Our target is a bacterial ImmA/IrrE family metallo-endopeptidase, possibly a single domain of it, and our binder is a nanobody of 113 residues.

Here is the target: MGFRLSNNRYEEIKEIVVELFIKYDVKCIPINGFELASKMGIKVIPYSSYTEKIQKLMMKRSKDGFFVEKTEGEFYIYYNDTMNYGRINNTILHEIGHIVLDHTEESELAEAEVNFFAKYALVPPVLVYKLNINSPNKISE

And here is the starting nanobody: QVQLQESGGGLVQPGGSLRLSCAASGTSVGDLAMGWYRQAPGKERELVASISPSGSTRYAESVEGRFTISRDNVKNTLYLQMNSLKPEDTAMYYCRDILFGSWGQGTQVTVSS

Computed backbone of the complex, before any changes:
Amino acid sequence: MGFRLSNNRYEEIKEIVVELFIKYDVKCIPINGFELASKMGIKVIPYSSYTEKIQKLMMKRSKDGFFVEKTEGEFYIYYNDTMNYGRINNTILHEIGHIVLDHTEESELAEAEVNFFAKYALVPPVLVYKLNINSPNKISE
Amino acid sequence: QVQLQESGGGLVQPGGSLRLSCAASGTSVGDLAMGWYRQAPGKERELVASISPSGSTRYAESVEGRFTISRDNVKNTLYLQMNSLKPEDTAMYYCRDILFGSWGQGTQVTVSS
């Protein structure tokens, strides 16, 4: 991905992540994308839930995952559950990023935004302060 | 990627009927969850009717008993039969592959005397 965002846009996305974590009371790092999606009311469904024929179509659409808004506010994330946990977790956060940033079309700009969203969500400095890092026991949780 | 093209919209009097068609390419409509959505001016897009791969259908309360969703797997086409049309049914109607999220371009339905 060679597309770069403006400095203002990077800061906006950081603020969006912080506001999201506050809204849904995210308490742990590294963040669990499944737990965040659940708190947001987003359905998360593995490709393996479907027939082999449909799984092939899903793999053709994306090797990692994608989201669909079925009705207003009703979001589904589908993911390739043959991947390792780290990749699955990043995929779910990536799709959450598309939903939160209100991406309606695929573009290099949208992918650059969500790639940054997902990276920042995994290790946000403000979440470390919120978890009260002066207490060593809280960091290990 | 599935490509979808709607047709069959137009101007119709209250109480009239229209049949919308959605020609699909790139995959079989029989393999997908498919639906018809509509968007009236100033309103959000809403689901009107859906059909699952197994053939199970669902309808918005506002159209149940008046609209019928169906498909023809040989022609690879989704249909919406709209009977007893009312002015409040006036909207842009869209065909959609609900599983993968692909949209058609839309066809206008206007119910006016």
């Amino acid at each position: 991905m060679g597309f770069r965002l403006s400095n203002n846009r990077y800061e906006e996305i950081k603020e969006i992540v912080v506001e999201l974590f506050i809204k849904y009371d995210v308490k742990c790092i590294p963040i669990n994308g499944f737990e965040l999606a659940s708190k947001m009311g987003i359905k998360v469904i593995p490709y393996s839930s479907y027939t082999e024929k449909i799984q092939k179509l899903m793999m053709k659409r994306s090797k990692d995952g994608f989201f669909v808004e079925k009705t207003e506010g009703e979001f589904y994330i589908y993911y390739n559950d043959t991947m390792n946990y780290g990749r699955i977790n990043n995929t779910i956060l990536h799709e959450i990023g598309h939903i939160v940033l209100d991406h309606t079309e695929e573009s290099e700009l949208a992918e650059a935004e969500v790639n940054f969203f997902a990276k920042y969500a995994l290790v946000p400095p403000v979440l470390v302060y919120k978890l009260n890092i002066n207490s060593p026991n809280k960091i290990s949780e | 990627q599935v490509q979808l093209q709607e047709s069959g919209g137009g101007l119709v009097q209250p109480g009239g009927s229209l049949r919308l068609s959605c020609a699909a390419s790139g995959t079989s409509v029989g393999d997908l969850a498919m639906g018809w959505y509509r968007q009236a001016p100033g309103k959000e897009r809403e689901l009107v009717a859906s059909i699952s791969p197994s053939g199970s259908t669902r309808y918005a309360e506002s159209v149940e008993g008046r609209f019928t969703i169906s498909r023809d797997n040989v022609k690879n086409t989704l249909y919406l039969q709209m009977n007893s049309l009312k002015p409040e049914d006036t909207a842009m109607y869209y065909c959609r592959d609900i599983l993968f999220g692909s949209w058609g371009q839309g066809t206008q339905v206007t119910v006016s005397s």

The site we are looking at has three parts. Its helical side offers Lys53, Ile54, Leu57 and Met58. The strands contribute Phe66, Val68, Glu69, Lys70, Thr71, Glu74 and Tyr78, and the loops add Tyr50, Thr51 and Glu72. So a binder faces a mixture of hydrophobic, polar and charged surfaces.

Every structure and effect here is a model's prediction, untested by experiment. Residues are numbered sequentially along each chain, without an antibody numbering scheme. We compare each variant with the baseline, meaning the best design so far. At first that is the starting nanobody, which the model cannot place on the target with confidence.

## Phe100Val

Should the binder carry Phe100Val, its predicted affinity for the target falls. This mutation trades an aromatic ring in CDR3 for a small branched side chain. Neither version settles into a reliable pose, so we have no contacts to explain the drop. We keep the starting design.

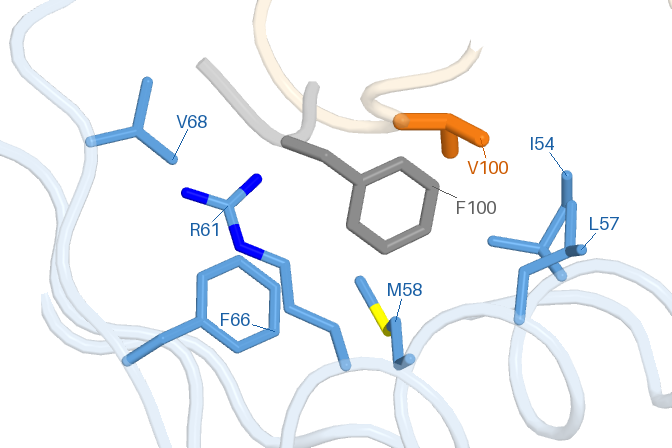
Phe100Val near target Ile54, Leu57, Met58 and Phe66, with the old side chain in gray, the new one in orange and target residues in blue. Only one of the repeated predictions is pictured each time, with dashes for its possible hydrogen bonds; only those that persist from model to model count as bonds in the text.

## Asp31Leu

Should Asp31Leu be adopted, we expect the target to be held more weakly. Here CDR1 gives up a negative charge and a hydrogen-bond acceptor for a hydrocarbon. The placement is uncertain both before and after, so the cause stays open and the baseline stays put.

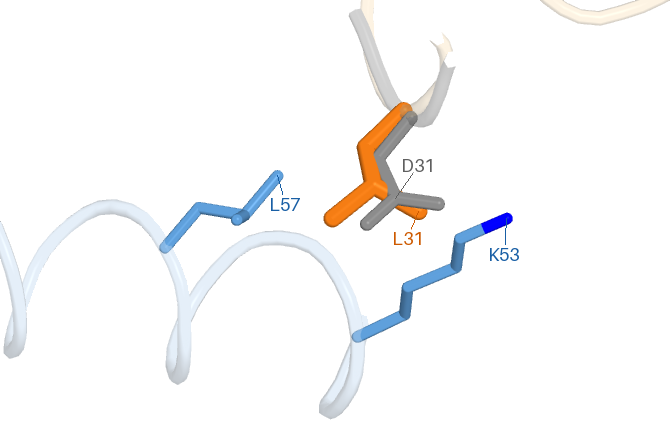
Asp31Leu near target Lys53 and Leu57, with the old binder laid onto the new pose.

## Ala33Glu

For the binder in complex with the target, Ala33Glu is predicted to enhance affinity. With alanine at this CDR1 position, there is no dependable pose. With glutamate there is one, and the new carboxylate forms a salt bridge with target Lys70. Pairing with that positive charge plausibly helps the nanobody settle into one orientation. We carry Glu33 forward, and now we have an interface to read.

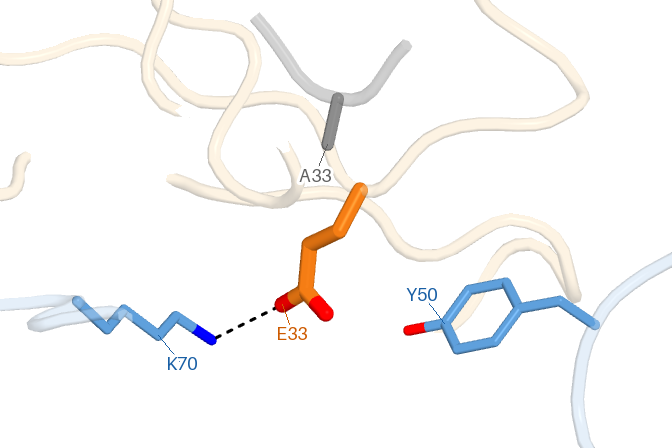
Ala33Glu with target Tyr50 and Lys70.

## Leu99Tyr

Let's talk about Leu99Tyr. In the prediction, it hurts binding badly. In the baseline, Leu99 of CDR3 nestles against target Tyr50, Met58 and Tyr78, and with tyrosine the model loses confidence in the pose. A long, rigid ring tipped with a hydroxyl may simply not fit among those side chains. Leucine stays.

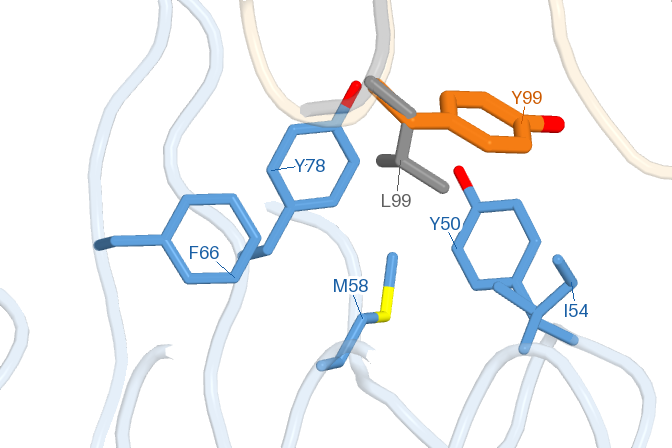
Leu99Tyr with target Tyr50, Met58 and Tyr78.

## Phe100Tyr

Should the binder carry Phe100Tyr, its computed affinity falls sharply. The binder's Phe100 lies against Ile54, Leu57 and Met58 on the target's helical face. Tyrosine adds just one hydroxyl, yet the complex no longer has a trustworthy arrangement. That hydroxyl probably lacks either room or a hydrogen-bonding partner on this oily patch. We keep phenylalanine.

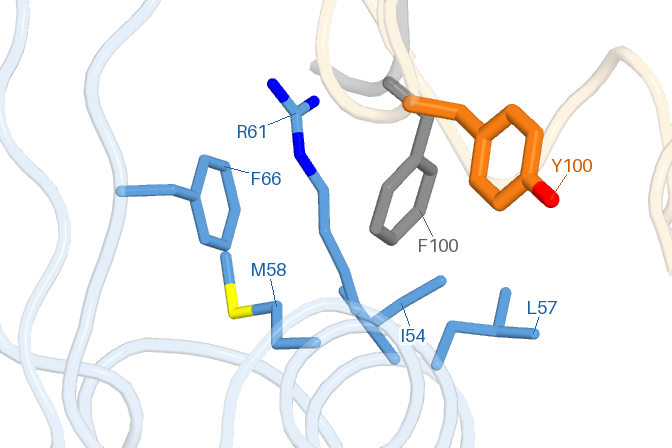
Phe100Tyr with target Ile54, Leu57, Met58 and Phe66.

## Leu99Asp

Should Leu99Asp be adopted, the model has the target held far more weakly. Aspartate is roughly leucine's shape, but it brings a charge to the spot between target Tyr50, Met58 and Tyr78, and the pose becomes unreliable. Pulling a carboxylate out of water is costly, which is the likely problem here. The baseline is unchanged.

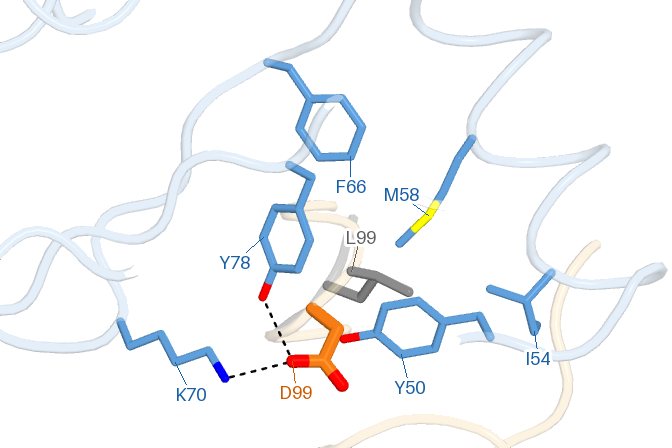
Leu99Asp with target Tyr50, Met58, Lys70 and Tyr78.

## Leu99Glu

In the modelled complex, Leu99Glu is a strongly affinity-reducing change. Glutamate reaches one carbon farther than aspartate, but again leucine's hydrophobic contacts give way to an uncertain placement. Notice that the side chain that helps at binder position 33 harms at 99, so a charge seems useful only where it can be properly paired. We pass on this variant.

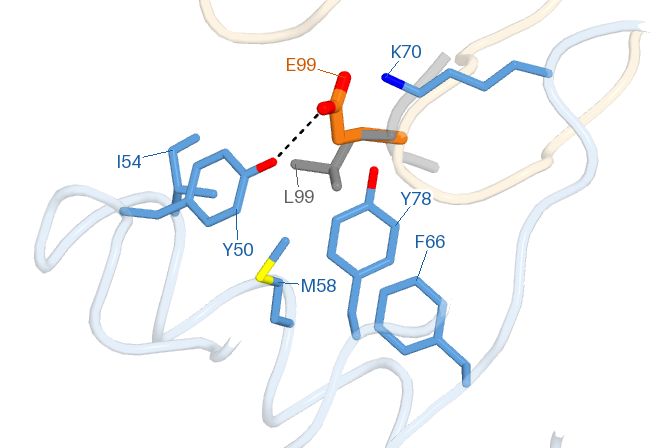
Leu99Glu with target Tyr50, Met58, Lys70 and Tyr78.

## Leu99Val

Let's talk about Leu99Val. It is predicted to help binding. Valine keeps leucine's contacts with target Tyr50 and Tyr78 and lets go of Met58. Elsewhere, binder Leu32 comes to rest on target Ile54. There are apparent costs too: binder Asp31 loses a salt bridge to target Lys53, and framework Glu44 ends up near the similarly charged target Glu72.

Those contacts alone don't clearly add up to a gain. Taking the tyrosine and both acids into account, my reading is that position 99 suits a compact hydrocarbon, and that the shorter valine lets the loops seat better. Val99 joins Glu33 in the baseline.

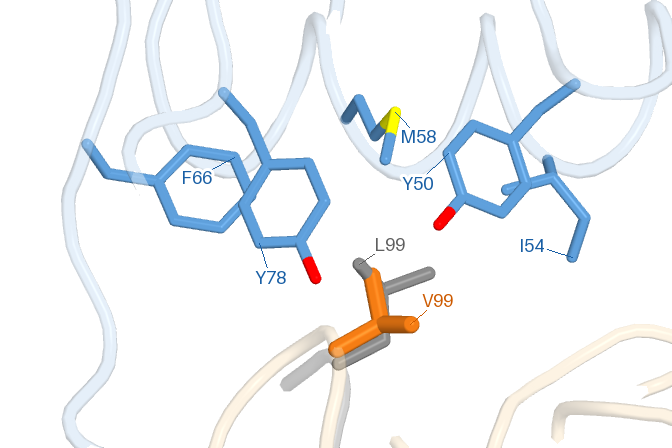
Leu99Val with target Tyr50, Met58 and Tyr78.

## Phe100Gly

Should the binder carry Phe100Gly, its predicted affinity drops steeply. In the current baseline, the ring touches target Phe66 as well as Ile54, Leu57 and Met58. Glycine has no side chain to offer them, and the model can no longer dock the binder with confidence. Lost hydrophobic contact, perhaps together with a floppier CDR3, would account for that. Phe100 remains.

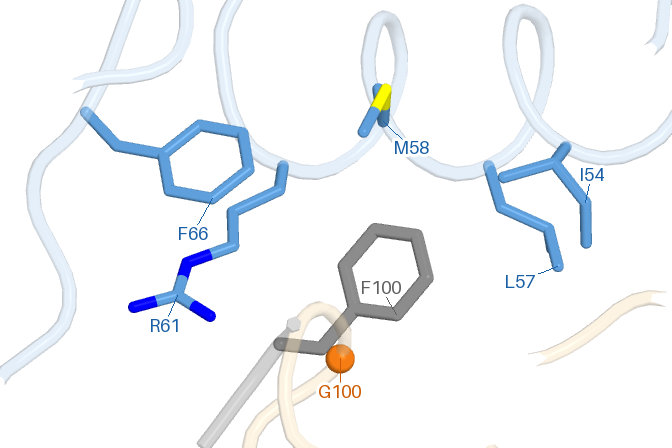
Phe100Gly with target Ile54, Leu57, Met58 and Phe66.

## Phe100Thr

Should Phe100Thr be adopted, the expected grip on the target weakens. Threonine gives up the ring's hydrophobic contacts and instead makes a backbone hydrogen bond to target Arg61. Binder Val2 picks up target Leu57 and binder Leu32 picks up target Tyr50, while binder Arg96 loses its hydrogen bond to the backbone of target Lys70. The new contacts apparently cannot make up for a small, polar residue on this patch, and we keep the baseline.

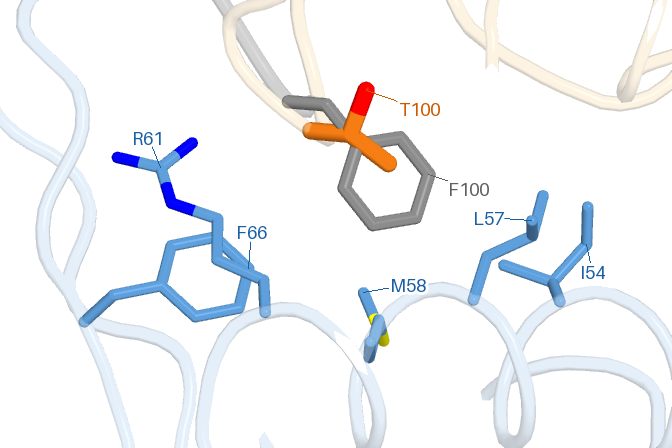
Phe100Thr with target Ile54, Leu57, Met58, Arg61 and Phe66.

## Leu32Ser

For the binder on its target, Leu32Ser is computed to be a strongly affinity-enhancing change. Leucine at this CDR1 position leans on target Ile54, whereas serine only grazes it. But look next door, where binder Asp31 now sits against target Thr51 and hydrogen-bonds to it.

So the benefit may be indirect, with serine letting the loop take a shape that brings its neighbor to the target. A hydrophobic contact can be worth giving up. The baseline now carries Ser32, Glu33 and Val99.

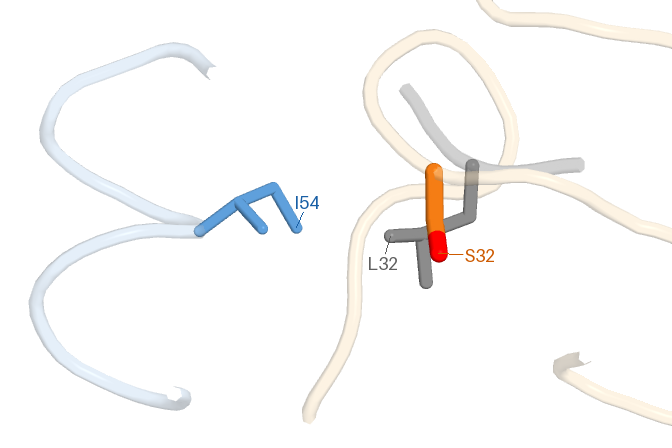
Leu32Ser with target Ile54.

## Phe100Ile

Let's talk about Phe100Ile. It leaves predicted binding about where it is. Of phenylalanine's partners, isoleucine keeps only target Leu57, and it adds a backbone hydrogen bond to target Arg61. As with threonine, binder Val2 reaches target Leu57 and binder Arg96 loses its bond to the backbone of target Lys70.

This time the trade comes out roughly even. That suggests a sizable nonpolar side chain matters more than a ring as such, though the threonine and valine variants come from earlier baselines. With no clear gain, we keep Phe100.

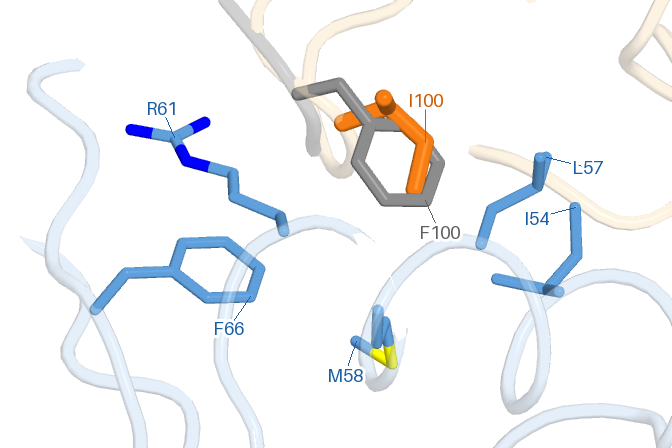
Phe100Ile with target Ile54, Leu57, Met58, Arg61 and Phe66.

## Arg96Trp

Should the binder carry Arg96Trp, its modelled affinity falls a long way. Arg96, in CDR3, hydrogen-bonds to the backbone of target Glu69 and Lys70, and with tryptophan no convincing pose remains. Arginine is long, flexible and rich in hydrogen-bond donors, which suits the exposed backbone of a strand. A bulky indole with a single donor probably cannot do that job. Arginine stays.

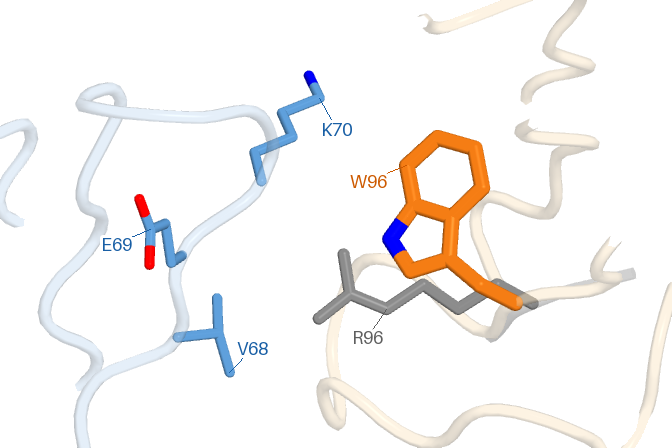
Arg96Trp with target Val68, Glu69 and Lys70.

## Ser52Lys

Should Ser52Lys be adopted, we expect the target to be held about equally tightly. Neither serine nor lysine makes a lasting contact with the target from this CDR2 position. The extra length and charge presumably end up in solvent, and we leave the baseline as it is.

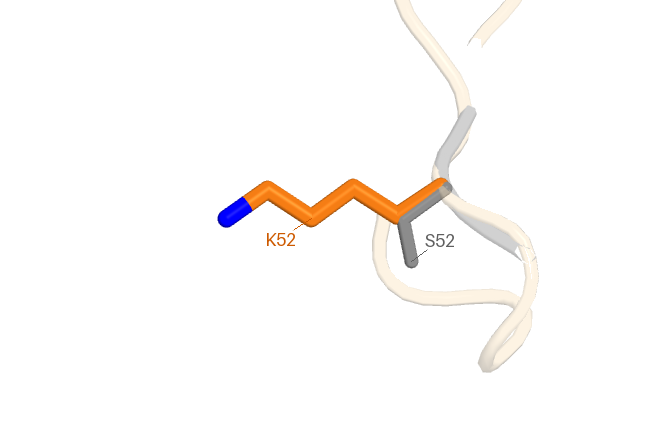
Ser52Lys, with no target residue close enough to be drawn.

## Ser28Ala

In the predicted complex, Ser28Ala is essentially affinity-neutral. Serine in this part of CDR1 rests against target Lys53, while alanine just brushes Lys53 and Ile54. The hydroxyl and its contact seem to contribute little. We have no reason to switch, so Ser28 stays.

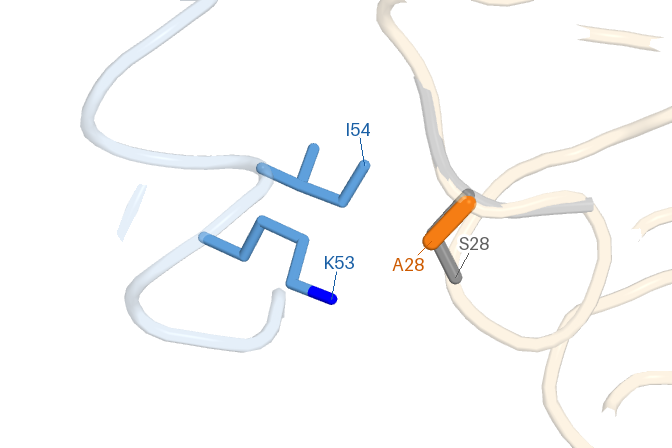
Ser28Ala with target Lys53 and Ile54.

## Ser50Asp

Let's talk about Ser50Asp. According to the model, it hurts binding. Binder Ser50, in CDR2, hydrogen-bonds to target Lys70. Aspartate presses against that lysine and forms a salt bridge, which sounds like an upgrade, but binder Phe100 loses touch with target Phe66.

The acid may pull the binder slightly off its hydrophobic seat, or be poorly placed in a binder that already carries Glu33. Either way, a new salt bridge does not guarantee a better interface. We keep serine.

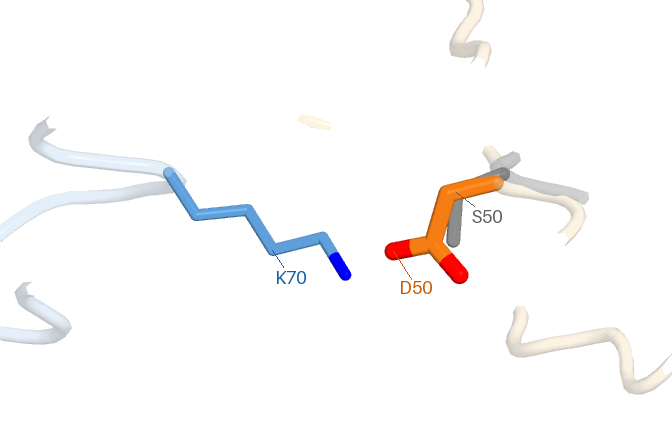
Ser50Asp with target Lys70.

## Thr27Ile

Should the binder carry Thr27Ile, its predicted affinity falls substantially. Threonine in CDR1 makes only glancing contact with target Lys53, Ile54 and Leu57, and isoleucine only with Leu57. Binder Ser28 gains a hydrogen bond to target Lys53, but binder Asp31 loses its bond to target Thr51. Since position 27 touches so little, I suspect the damage comes from a shift in the loop. Threonine stays.

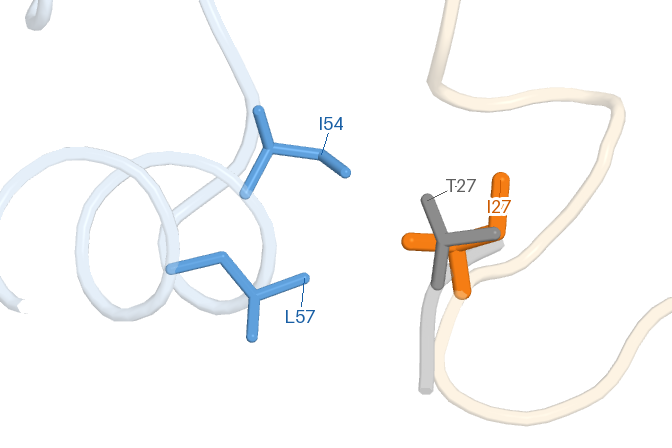
Thr27Ile with target Ile54 and Leu57.

## Ser32Ala

Should Ser32Ala be adopted, the target is predicted to be held much more weakly. Serine's light touch on target Ile54 disappears, binder Asp31 loses both its packing and its hydrogen bond with target Thr51, and binder Val99 comes away from target Tyr50. Binder Ser28 gains a hydrogen bond to target Lys53, and Val99 a backbone one to target Arg61, but these evidently don't compensate.

Alanine is small too, so size alone cannot explain serine's advantage over leucine. The hydroxyl itself seems to matter, perhaps by holding CDR1 in shape. We keep Ser32.

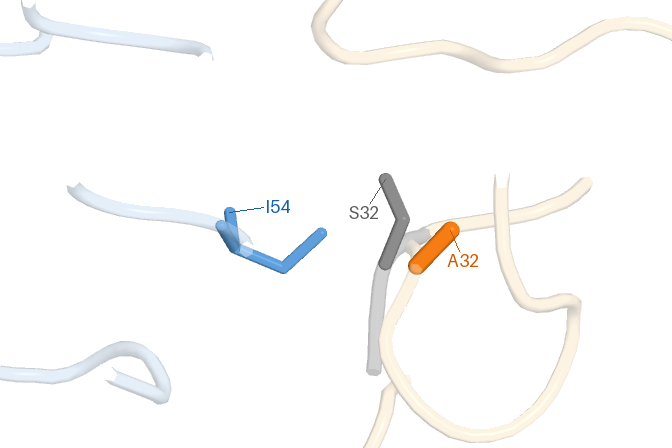
Ser32Ala with target Ile54.

## What this target asks of a binder

Our best design carries Leu32Ser, Ala33Glu and Leu99Val. It has a confident pose and is predicted to bind far better than the start.

Here is its sequence: QVQLQESGGGLVQPGGSLRLSCAASGTSVGDSEMGWYRQAPGKERELVASISPSGSTRYAESVEGRFTISRDNVKNTLYLQMNSLKPEDTAMYYCRDIVFGSWGQGTQVTVSS

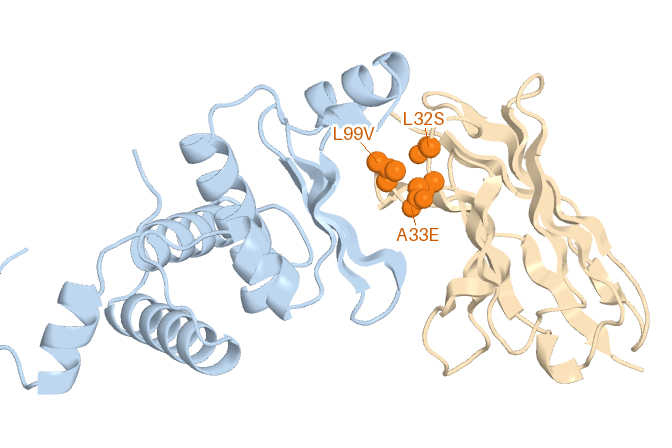
The whole final complex, with the target in pale blue, the binder in pale orange and the side chains that differ from the start as orange spheres.

First, the predictions favor nonpolar side chains of the right size in CDR3. Binder position 99 does best with a compact valine against target Tyr50 and Tyr78. Position 100 wants more bulk, either phenylalanine across target Ile54, Leu57, Met58 and Phe66, or isoleucine, which does about as well. Avoid tyrosine at both, acids at 99, and small residues at 100.

Second, they favor well-placed polar groups around target Lys70. Binder Arg96 bonds to the target backbone there and at Glu69, and tryptophan is a poor substitute. Binder Ser50 does better than aspartate. Glu33 first brings a confident pose, although its salt bridge is not among the final design's main contacts. Binder Tyr37 bonds to the backbone of Lys70, Ile98 lies against that residue, and Arg58 pairs with target Glu74, but no variant probes those three.

Finally, they favor a CDR1 that brings binder Asp31 to target Thr51. That hydrogen bond arrives with one large predicted gain and vanishes in two large losses. Keep serine at 32 and threonine at 27, and avoid making them more hydrophobic, even though they hardly touch the target. Binder positions 28 and 52 look more forgiving, at least of the one mutation tried at each.